Editing a minibinder against a Burkholderiaceae type VI secretion protein

Target sequence: MTDFARKLATWCLTACIAASLGGCAMPSVLSFKGDKVKWDAMAFSASDDVNNNSPVAVDVVFVTDEAMLARIAELPASKWFAGRADLVSTFPKSIGYRSWEFVPGQHLDVPGDTFDRPRVAAAFVFANYAGPGAHRVRIEQFSGRLAVQLDDNTLSVSAVK

Starting binder, 63 residues: GKPVPLATLTEADRREVGGLQARYQALKAEAEETGDPKVDEAKEITRAAVKNFYKKRFPDAFN

A model of the two together, with the target as the first chain:
Amino acid sequence: MTDFARKLATWCLTACIAASLGGCAMPSVLSFKGDKVKWDAMAFSASDDVNNNSPVAVDVVFVTDEAMLARIAELPASKWFAGRADLVSTFPKSIGYRSWEFVPGQHLDVPGDTFDRPRVAAAFVFANYAGPGAHRVRIEQFSGRLAVQLDDNTLSVSAVK
Amino acid sequence: GKPVPLATLTEADRREVGGLQARYQALKAEAEETGDPKVDEAKEITRAAVKNFYKKRFPDAFN
Repeated sequence: MTDFARKLATWCLTACIAASLGGCAMPSVLSFKGDKVKWDAMAFSASDDVNNNSPVAVDVVFVTDEAMLARIAELPASKWFAGRADLVSTFPKSIGYRSWEFVPGQHLDVPGDTFDRPRVAAAFVFANYAGPGAHRVRIEQFSGRLAVQLDDNTLSVSAVK
Repeated sequence: GKPVPLATLTEADRREVGGLQARYQALKAEAEETGDPKVDEAKEITRAAVKNFYKKRFPDAFN
């Protein structure tokens, strides 16, 4: 009887502790499993002198696991564009991208549903500039409108009201 | 704007815009080295010609 009563009390205490912790909402469950991309839109603007007055390729990259994130977070754009086909072919569930080319002075407004609202560990913008630099920006916001500015040799991403 | 279908450029189109871009890049380098305002003005005119080339071929990208 004493062993059964101790096991029952232990189970009840464990359940109460779990219930009190679980009784608070679990908003961090999404944080453990990544962020859902809920952008309303992404607006791209290329300056008149973008990429030394030349077209520039731009990729929005979605990374779905931490191992791939460690690999991509330090990767310059030049290596991303050179190796992206092999990476996606080898790890199709870990990484994906959407690609555009912009010409000098172009503006493009991309609706958010174009990105299929994936759940991601991280998202990046890479721009295939000819000039030196990493040309990689990690996207920190997963809702609202984003603006991507493509200047002569500088890529930036900001929130838009 | 709409996406730009660059693959549709003809070889003649690629040579034309490629020539303008090479001229821009040379003028930009010379303007940076010399600070000559006449070179800078030629650079700006060439920059505009490149944009106008794409705007003429792909007007839907600039709407």

The site on the target had an acidic and polar side (Asp48, Asp49, Asn52, Asn53, Ser54 and Asp152, all in loops) and a greasier patch formed by Pro55, Val103 and Pro104. Beside that patch ran strands carrying Trp100, Glu101 and Gly105 to Leu108. The binder's first helix lay against the asparagines, its second spanned Asp48 and the greasy patch, and its terminal loops reached the strands.

Every structure and outcome described here was computed, and none was measured. Each candidate was made from the best design so far, called the parent, and compared with it. Edits always refer to the binder.

1. V4Y/Q21L/F62M ranked far worse than the starting design. In the parent, binder Val4 and Phe62 both rested on target Val103, while Gln21 hydrogen-bonded to the backbone of target Asn53. A leucine side chain cannot make that bond, but the candidate had no reliable binding pose, so the loss could not be traced to one edit.

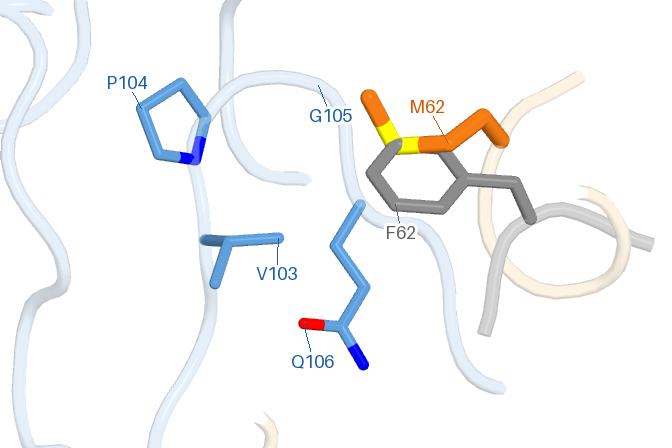
F62M beside target Val103, Pro104, Gly105 and Gln106, with the old side chain gray, the new one orange and target residues blue. These views use one predicted model apiece and draw its polar contacts as dashes; a bond that most other predictions lack is treated as absent in the text.

2. Y24W/K28E/R47S was predicted to be very damaging. In the first helix, Trp24 kept the tyrosine's contacts with target Asn52 and Asn53, but Glu28 lost the lysine's hydrogen bond to Asn52 and salt bridge to Asp152. In the second, Ser47 hydrogen-bonded to Asn53 but no longer lay against Asp48 and Asp49. Charge reversal and lost reach were both plausible causes.

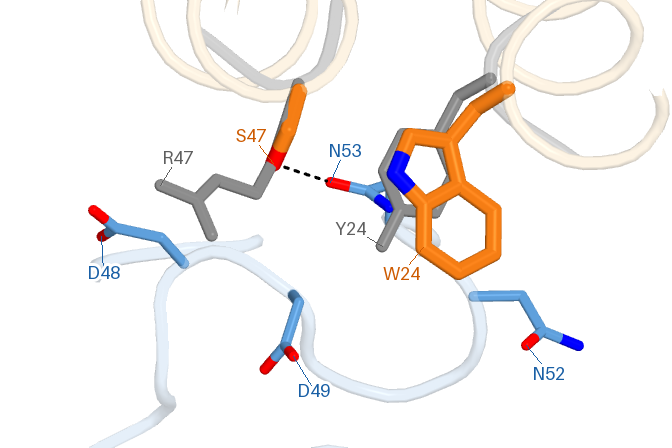
R47S and Y24W with target Asp48, Asp49, Asn52 and Asn53.

3. Y54I made predicted binding much weaker. Binder Tyr54, in the second helix, had covered target Pro55, Val103 and Pro104; with isoleucine, the binder could not be placed with confidence. A flat ring suits proline surfaces, and the shorter, branched side chain probably could not span the patch.

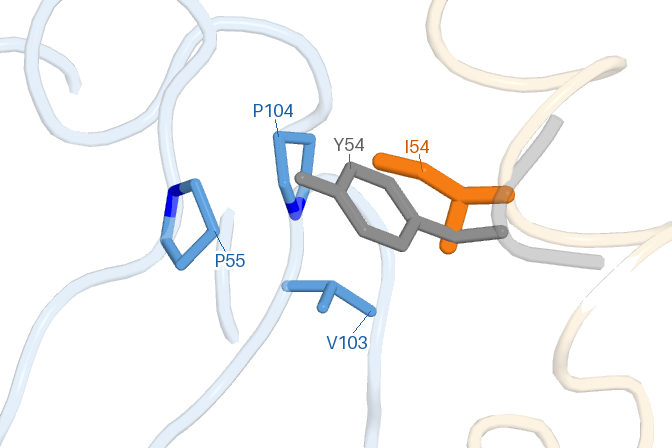
Y54I at target Pro55, Val103 and Pro104.

4. Q21E/Q25H/R47K was predicted to be tolerated, ranking about level with the parent, which was kept. Binder Glu21 still touched target Ser54 but lost the bond to the Asn53 backbone, while His25 added a hydrogen bond to Asn52. Lys47, long and flexible like arginine, preserved the packing on Asp48, Asp49 and Asn53. Small gains and losses may have cancelled.

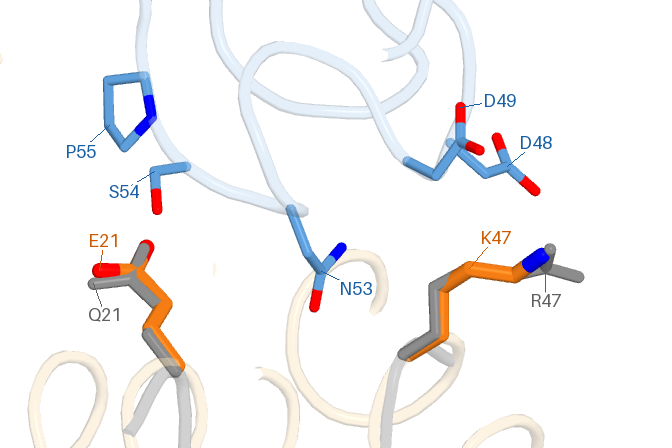
R47K and Q21E near target Asp48, Asp49, Asn53, Ser54 and Pro55.

5. Q25L was predicted to be harmless but brought no gain, so it was not carried forward. Leucine lay against target Asn52 as glutamine had, suggesting that this first-helix position did not depend on the glutamine's amide.

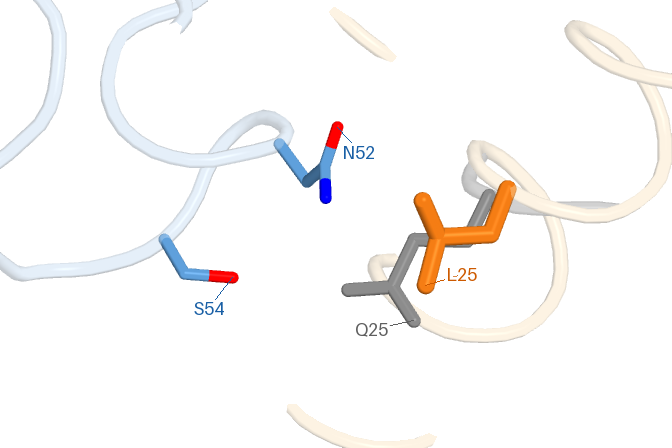
Q25L beside target Asn52 and Ser54.

6. With Y24K/Q25P/F62L, predicted binding was far weaker. The edits removed the rings that had rested on target Asn52 and Asn53 (binder Tyr24) and on Val103 and Gly105 (binder Phe62), and put proline inside a helix, where it interrupts backbone hydrogen bonding. No dependable pose remained, and any of these changes could have contributed.

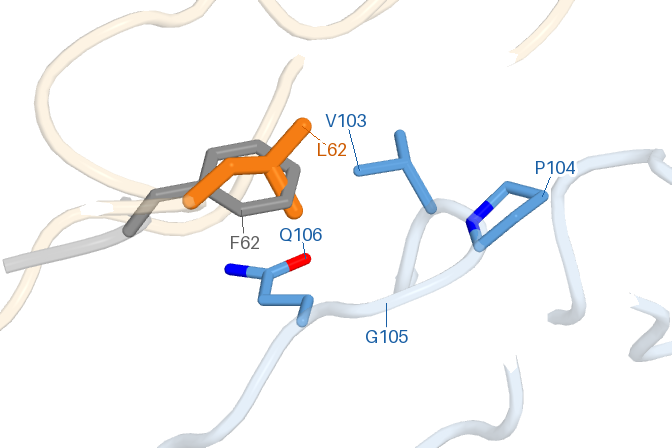
F62L next to target Val103, Pro104, Gly105 and Gln106.

7. R47W ranked far below the parent. Binder Arg47 had stretched along target Asp48, Asp49 and Asn53, whereas the tryptophan candidate found no convincing placement. A broad, rigid ring probably fitted poorly where a slender chain could bend along the loop.

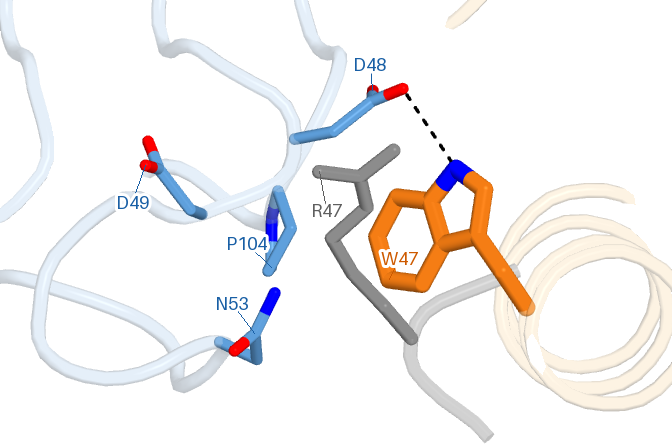
R47W among target Asp48, Asp49, Asn53 and Pro104.

8. V4F/L6F/K51H was predicted to be very harmful. Binder Val4 and Leu6, in the N-terminal loop, had both touched target Val103, and Lys51 in the second helix had formed a salt bridge with Asp48. The new rings may have crowded the loop, and mostly neutral histidine is a poor partner for aspartate, but the pose was too uncertain to check either idea.

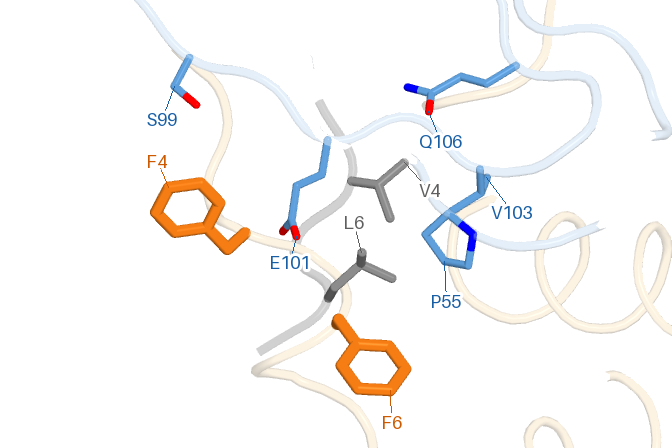
L6F and V4F, laid onto the parent's pose, with target Pro55, Ser99, Glu101, Val103 and Gln106.

9. V4N ranked much worse. Binder Asn4 hydrogen-bonded to target Glu101 in place of valine's packing on Val103 and Gln106. Binder Ala61 gained a backbone bond with target His107, but Lys2 lost its backbone bond to Gln106 and the helices lost some packing. The new polar contacts apparently did not repay the loss of a small hydrophobic anchor.

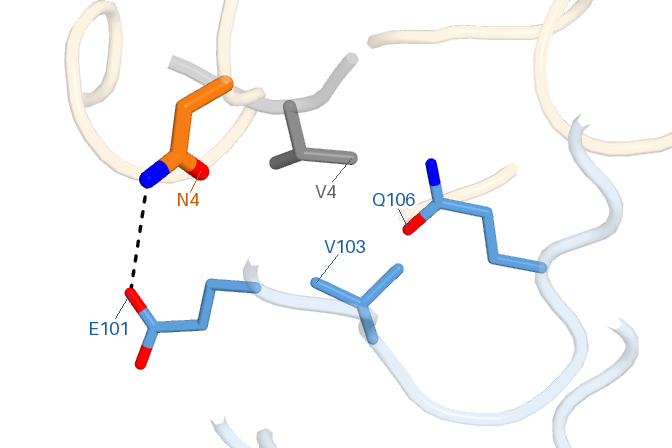
V4N with target Glu101, Val103 and Gln106.

10. K2I/Q25S/V50L greatly weakened predicted binding, and the pose shifted. Binder Ile2 only grazed target Glu101, without the earlier backbone bond to Gln106, and Ser25 scarcely reached Asn52. Leu50, in the second helix, still met Asn53, but Val4 and Leu6 came off target Val103. Its extra bulk may have displaced the binder, though no edit was tested separately.

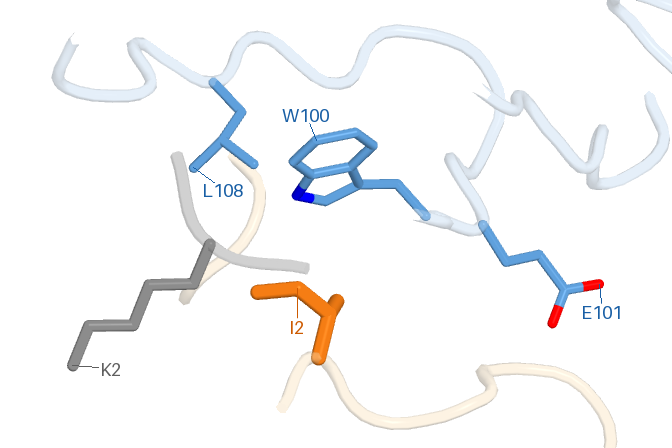
K2I, with the old binder laid onto the new pose, near target Trp100, Glu101 and Leu108.

11. K51L/Y54F/F62I was predicted to be highly damaging. Binder Phe54 retained the tyrosine's packing on target Pro55, Val103 and Pro104. Leu51 touched Asp48 and Pro104 but could form no salt bridge, and Ile62, in the C-terminal loop, kept Val103 while losing Gly105. Those losses offered a likelier explanation than the missing hydroxyl, without ruling it out.

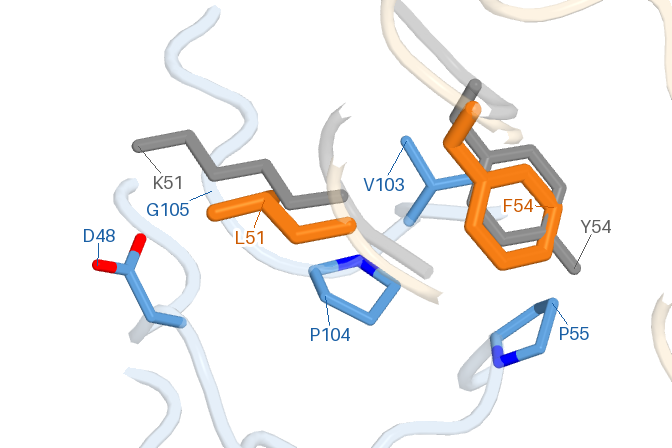
Y54F and K51L against target Asp48, Pro55, Val103, Pro104 and Gly105.

12. P3H/Q25N/Y54W also ranked far worse. Binder His3 packed on target Trp100, where proline had only brushed Gln106 and Leu108; Asn25 hydrogen-bonded to Asn52; and Trp54 covered the same patch as tyrosine. However, binder Leu6 left target Val103, and Lys28 lost its bond to Asn52. Reasonable contacts at the edited positions seemed to come at a cost elsewhere.

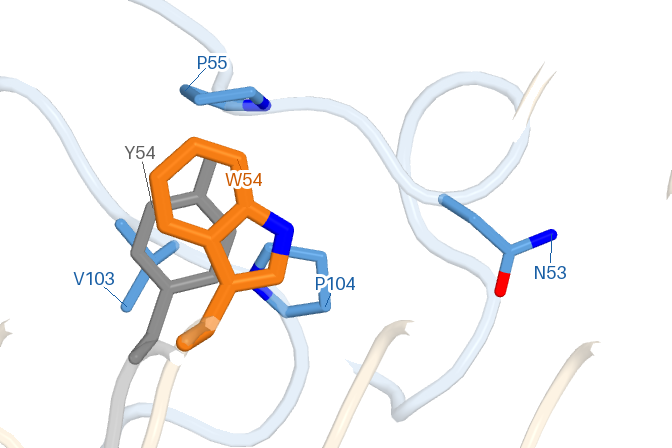
Y54W with target Asn53, Pro55, Val103 and Pro104.

13. Q25R ranked better and became the new parent. Binder Arg25 packed on target Asn52 just as glutamine had, so the contacts did not explain the gain. Since leucine had made no difference here, arginine's reach or its positive charge near an acidic surface may have helped.

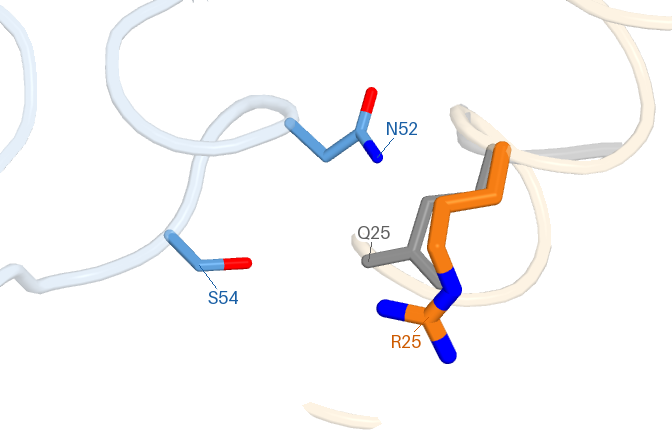
Q25R beside target Asn52 and Ser54.

14. R47H, made on the Arg25 parent, left predicted binding much weaker. Binder His47 stayed against target Asp48 and Asp49 and even hydrogen-bonded to the Asp48 backbone, but it lost Asn53, and binder Lys51 came away from target Gly105. As with tryptophan, a ring seemed a poor substitute for a flexible chain.

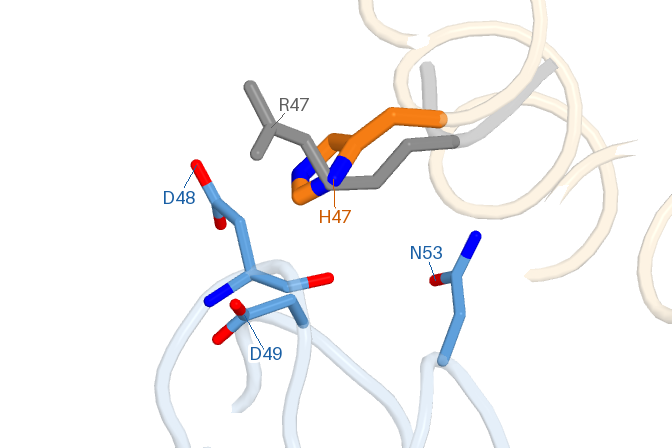
R47H at target Asp48, Asp49 and Asn53.

15. L6V was predicted to be very harmful. In this parent, binder Leu6 lay on target Pro55 and Glu101, while the shorter valine made only a glancing contact with Glu101. Binder Lys2 lost its bond to target Gln106, and the helices' contacts around Asn52 to Ser54 were rearranged. Leucine's length probably helped seat the whole N-terminal loop.

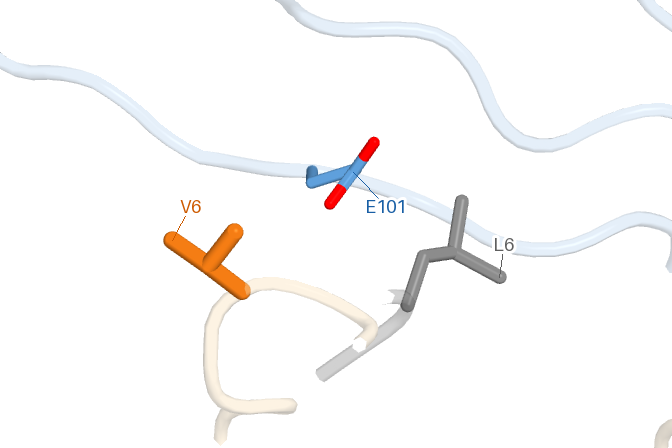
L6V, with the old binder laid onto the new pose, beside target Glu101.

16. L6F ranked far worse as well. Replacing the leucine that fitted against target Pro55 and Glu101 with a larger ring left no trustworthy pose. Together with the valine result, this suggested that shape mattered here and hydrophobicity alone was not enough.

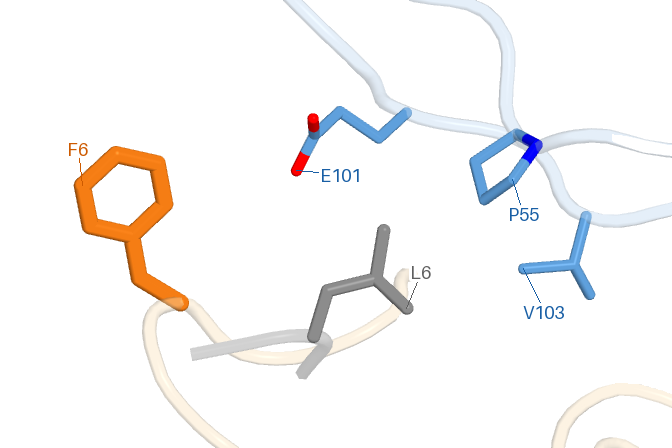
L6F, laid onto the parent's pose, near target Pro55, Glu101 and Val103.

17. For R47D, predicted binding was far weaker. Binder Asp47 hydrogen-bonded to target Asn53, but lost the arginine's packing on Asp49 and brought its negative charge close to Asp48. Repulsion and short reach probably outweighed both that bond and a new one from binder Arg25 to target Ser54.

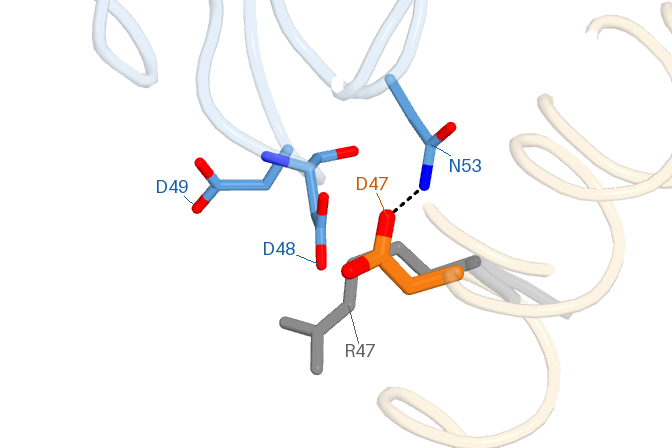
R47D at target Asp48, Asp49 and Asn53.

18. V4I/K28E/A61E was predicted to be severely damaging, and its pose was unreliable. In the parent, binder Val4 had touched target Val103, Ala61 had touched Gln106, and Lys28 had bonded to Asn52 and Asp152. Adding glutamates against an acidic target was a plausible cause, especially at position 28, although that reversal was never tried alone.

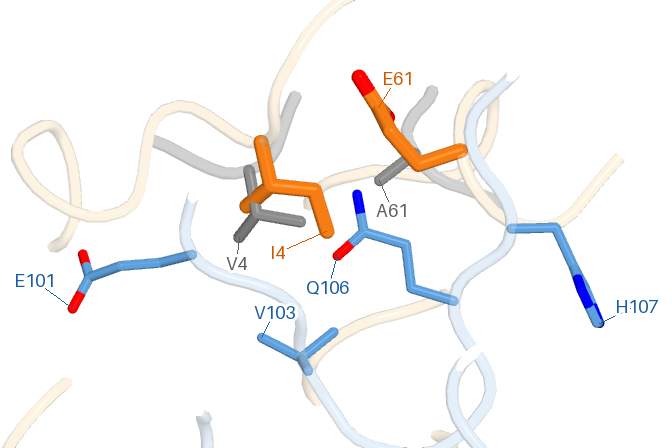
V4I and A61E with target Glu101, Val103, Gln106 and His107.

19. P5N/E32K/R47M ranked far better and was carried forward. Binder Met47 kept the arginine's packing on target Asp48 and Asp49, though not on Asn53, so a positive charge was evidently not required there. Asn5 just reached target Glu101, where proline had made no lasting contact, and position 32 in the first helix had none before or after. Meanwhile binder Pro3 settled on target Trp100 and Leu108, and Val4 moved from Val103 to Glu101. A reseated loop, methionine's fit or the charge reversal at position 32 could each have helped; their shares were not separated.

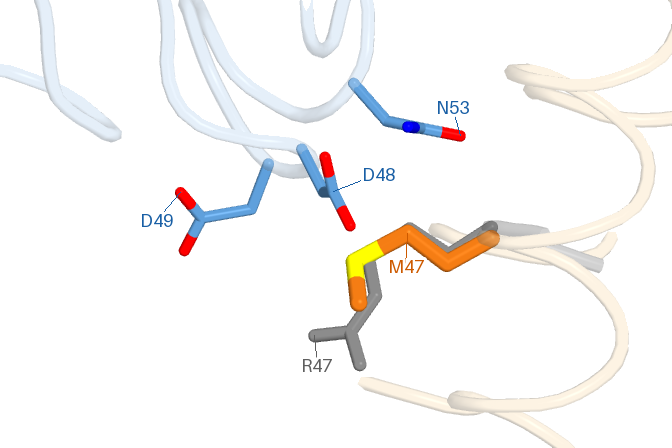
R47M at target Asp48, Asp49 and Asn53.

That candidate was the best overall. It carried P5N/Q25R/E32K/R47M, ranked far better than the start and had a confidently predicted interface, in which binder Arg25 hydrogen-bonded to target Ser54 and the Asn52 backbone, and Leu6 made a backbone bond to Glu101.

Final binder: GKPVNLATLTEADRREVGGLQARYRALKAEAKETGDPKVDEAKEITMAAVKNFYKKRFPDAFN

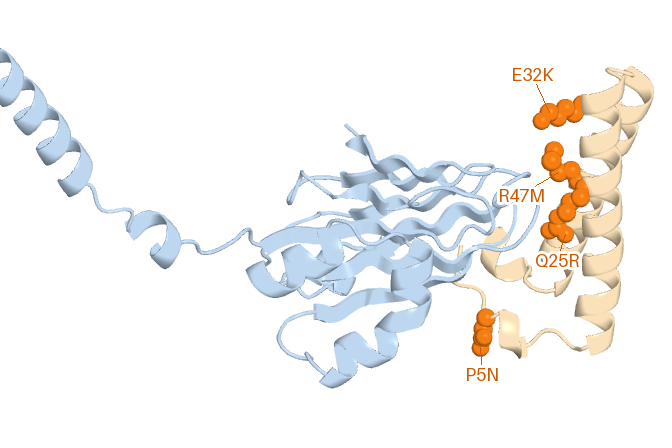
The final complex, with the target pale blue, the binder pale orange and the side chains that differ from the start as orange spheres.

On the target's greasy patch, the predictions favor tyrosine at binder position 54, covering Pro55, Val103 and Pro104. Isoleucine there fared badly, as did other rings, though those came only with further edits. Along the strands, they favor leucine at position 6 over valine or phenylalanine, and valine at position 4 over asparagine, in a loop that keeps binder Lys2's backbone bond to target Gln106. Binder Phe62 on target Val103 and Gly105 also appears worth keeping, although it was never changed alone.

On the polar side, the predictions favor arginine at binder position 25 beside target Asn52, with Gln21, Tyr24 and Val50 surrounding Asn53. They also support keeping binder Lys28 and Lys51 paired with target Asp152 and Asp48, on evidence from combined edits. Position 47 appears to need a long, flexible, unbranched side chain along target Asp48 and Asp49, such as methionine, arginine or lysine. Rings and short side chains at that position, and negative charges facing the target's aspartates, are best avoided, and a new hydrogen bond should not be expected to make up for lost packing.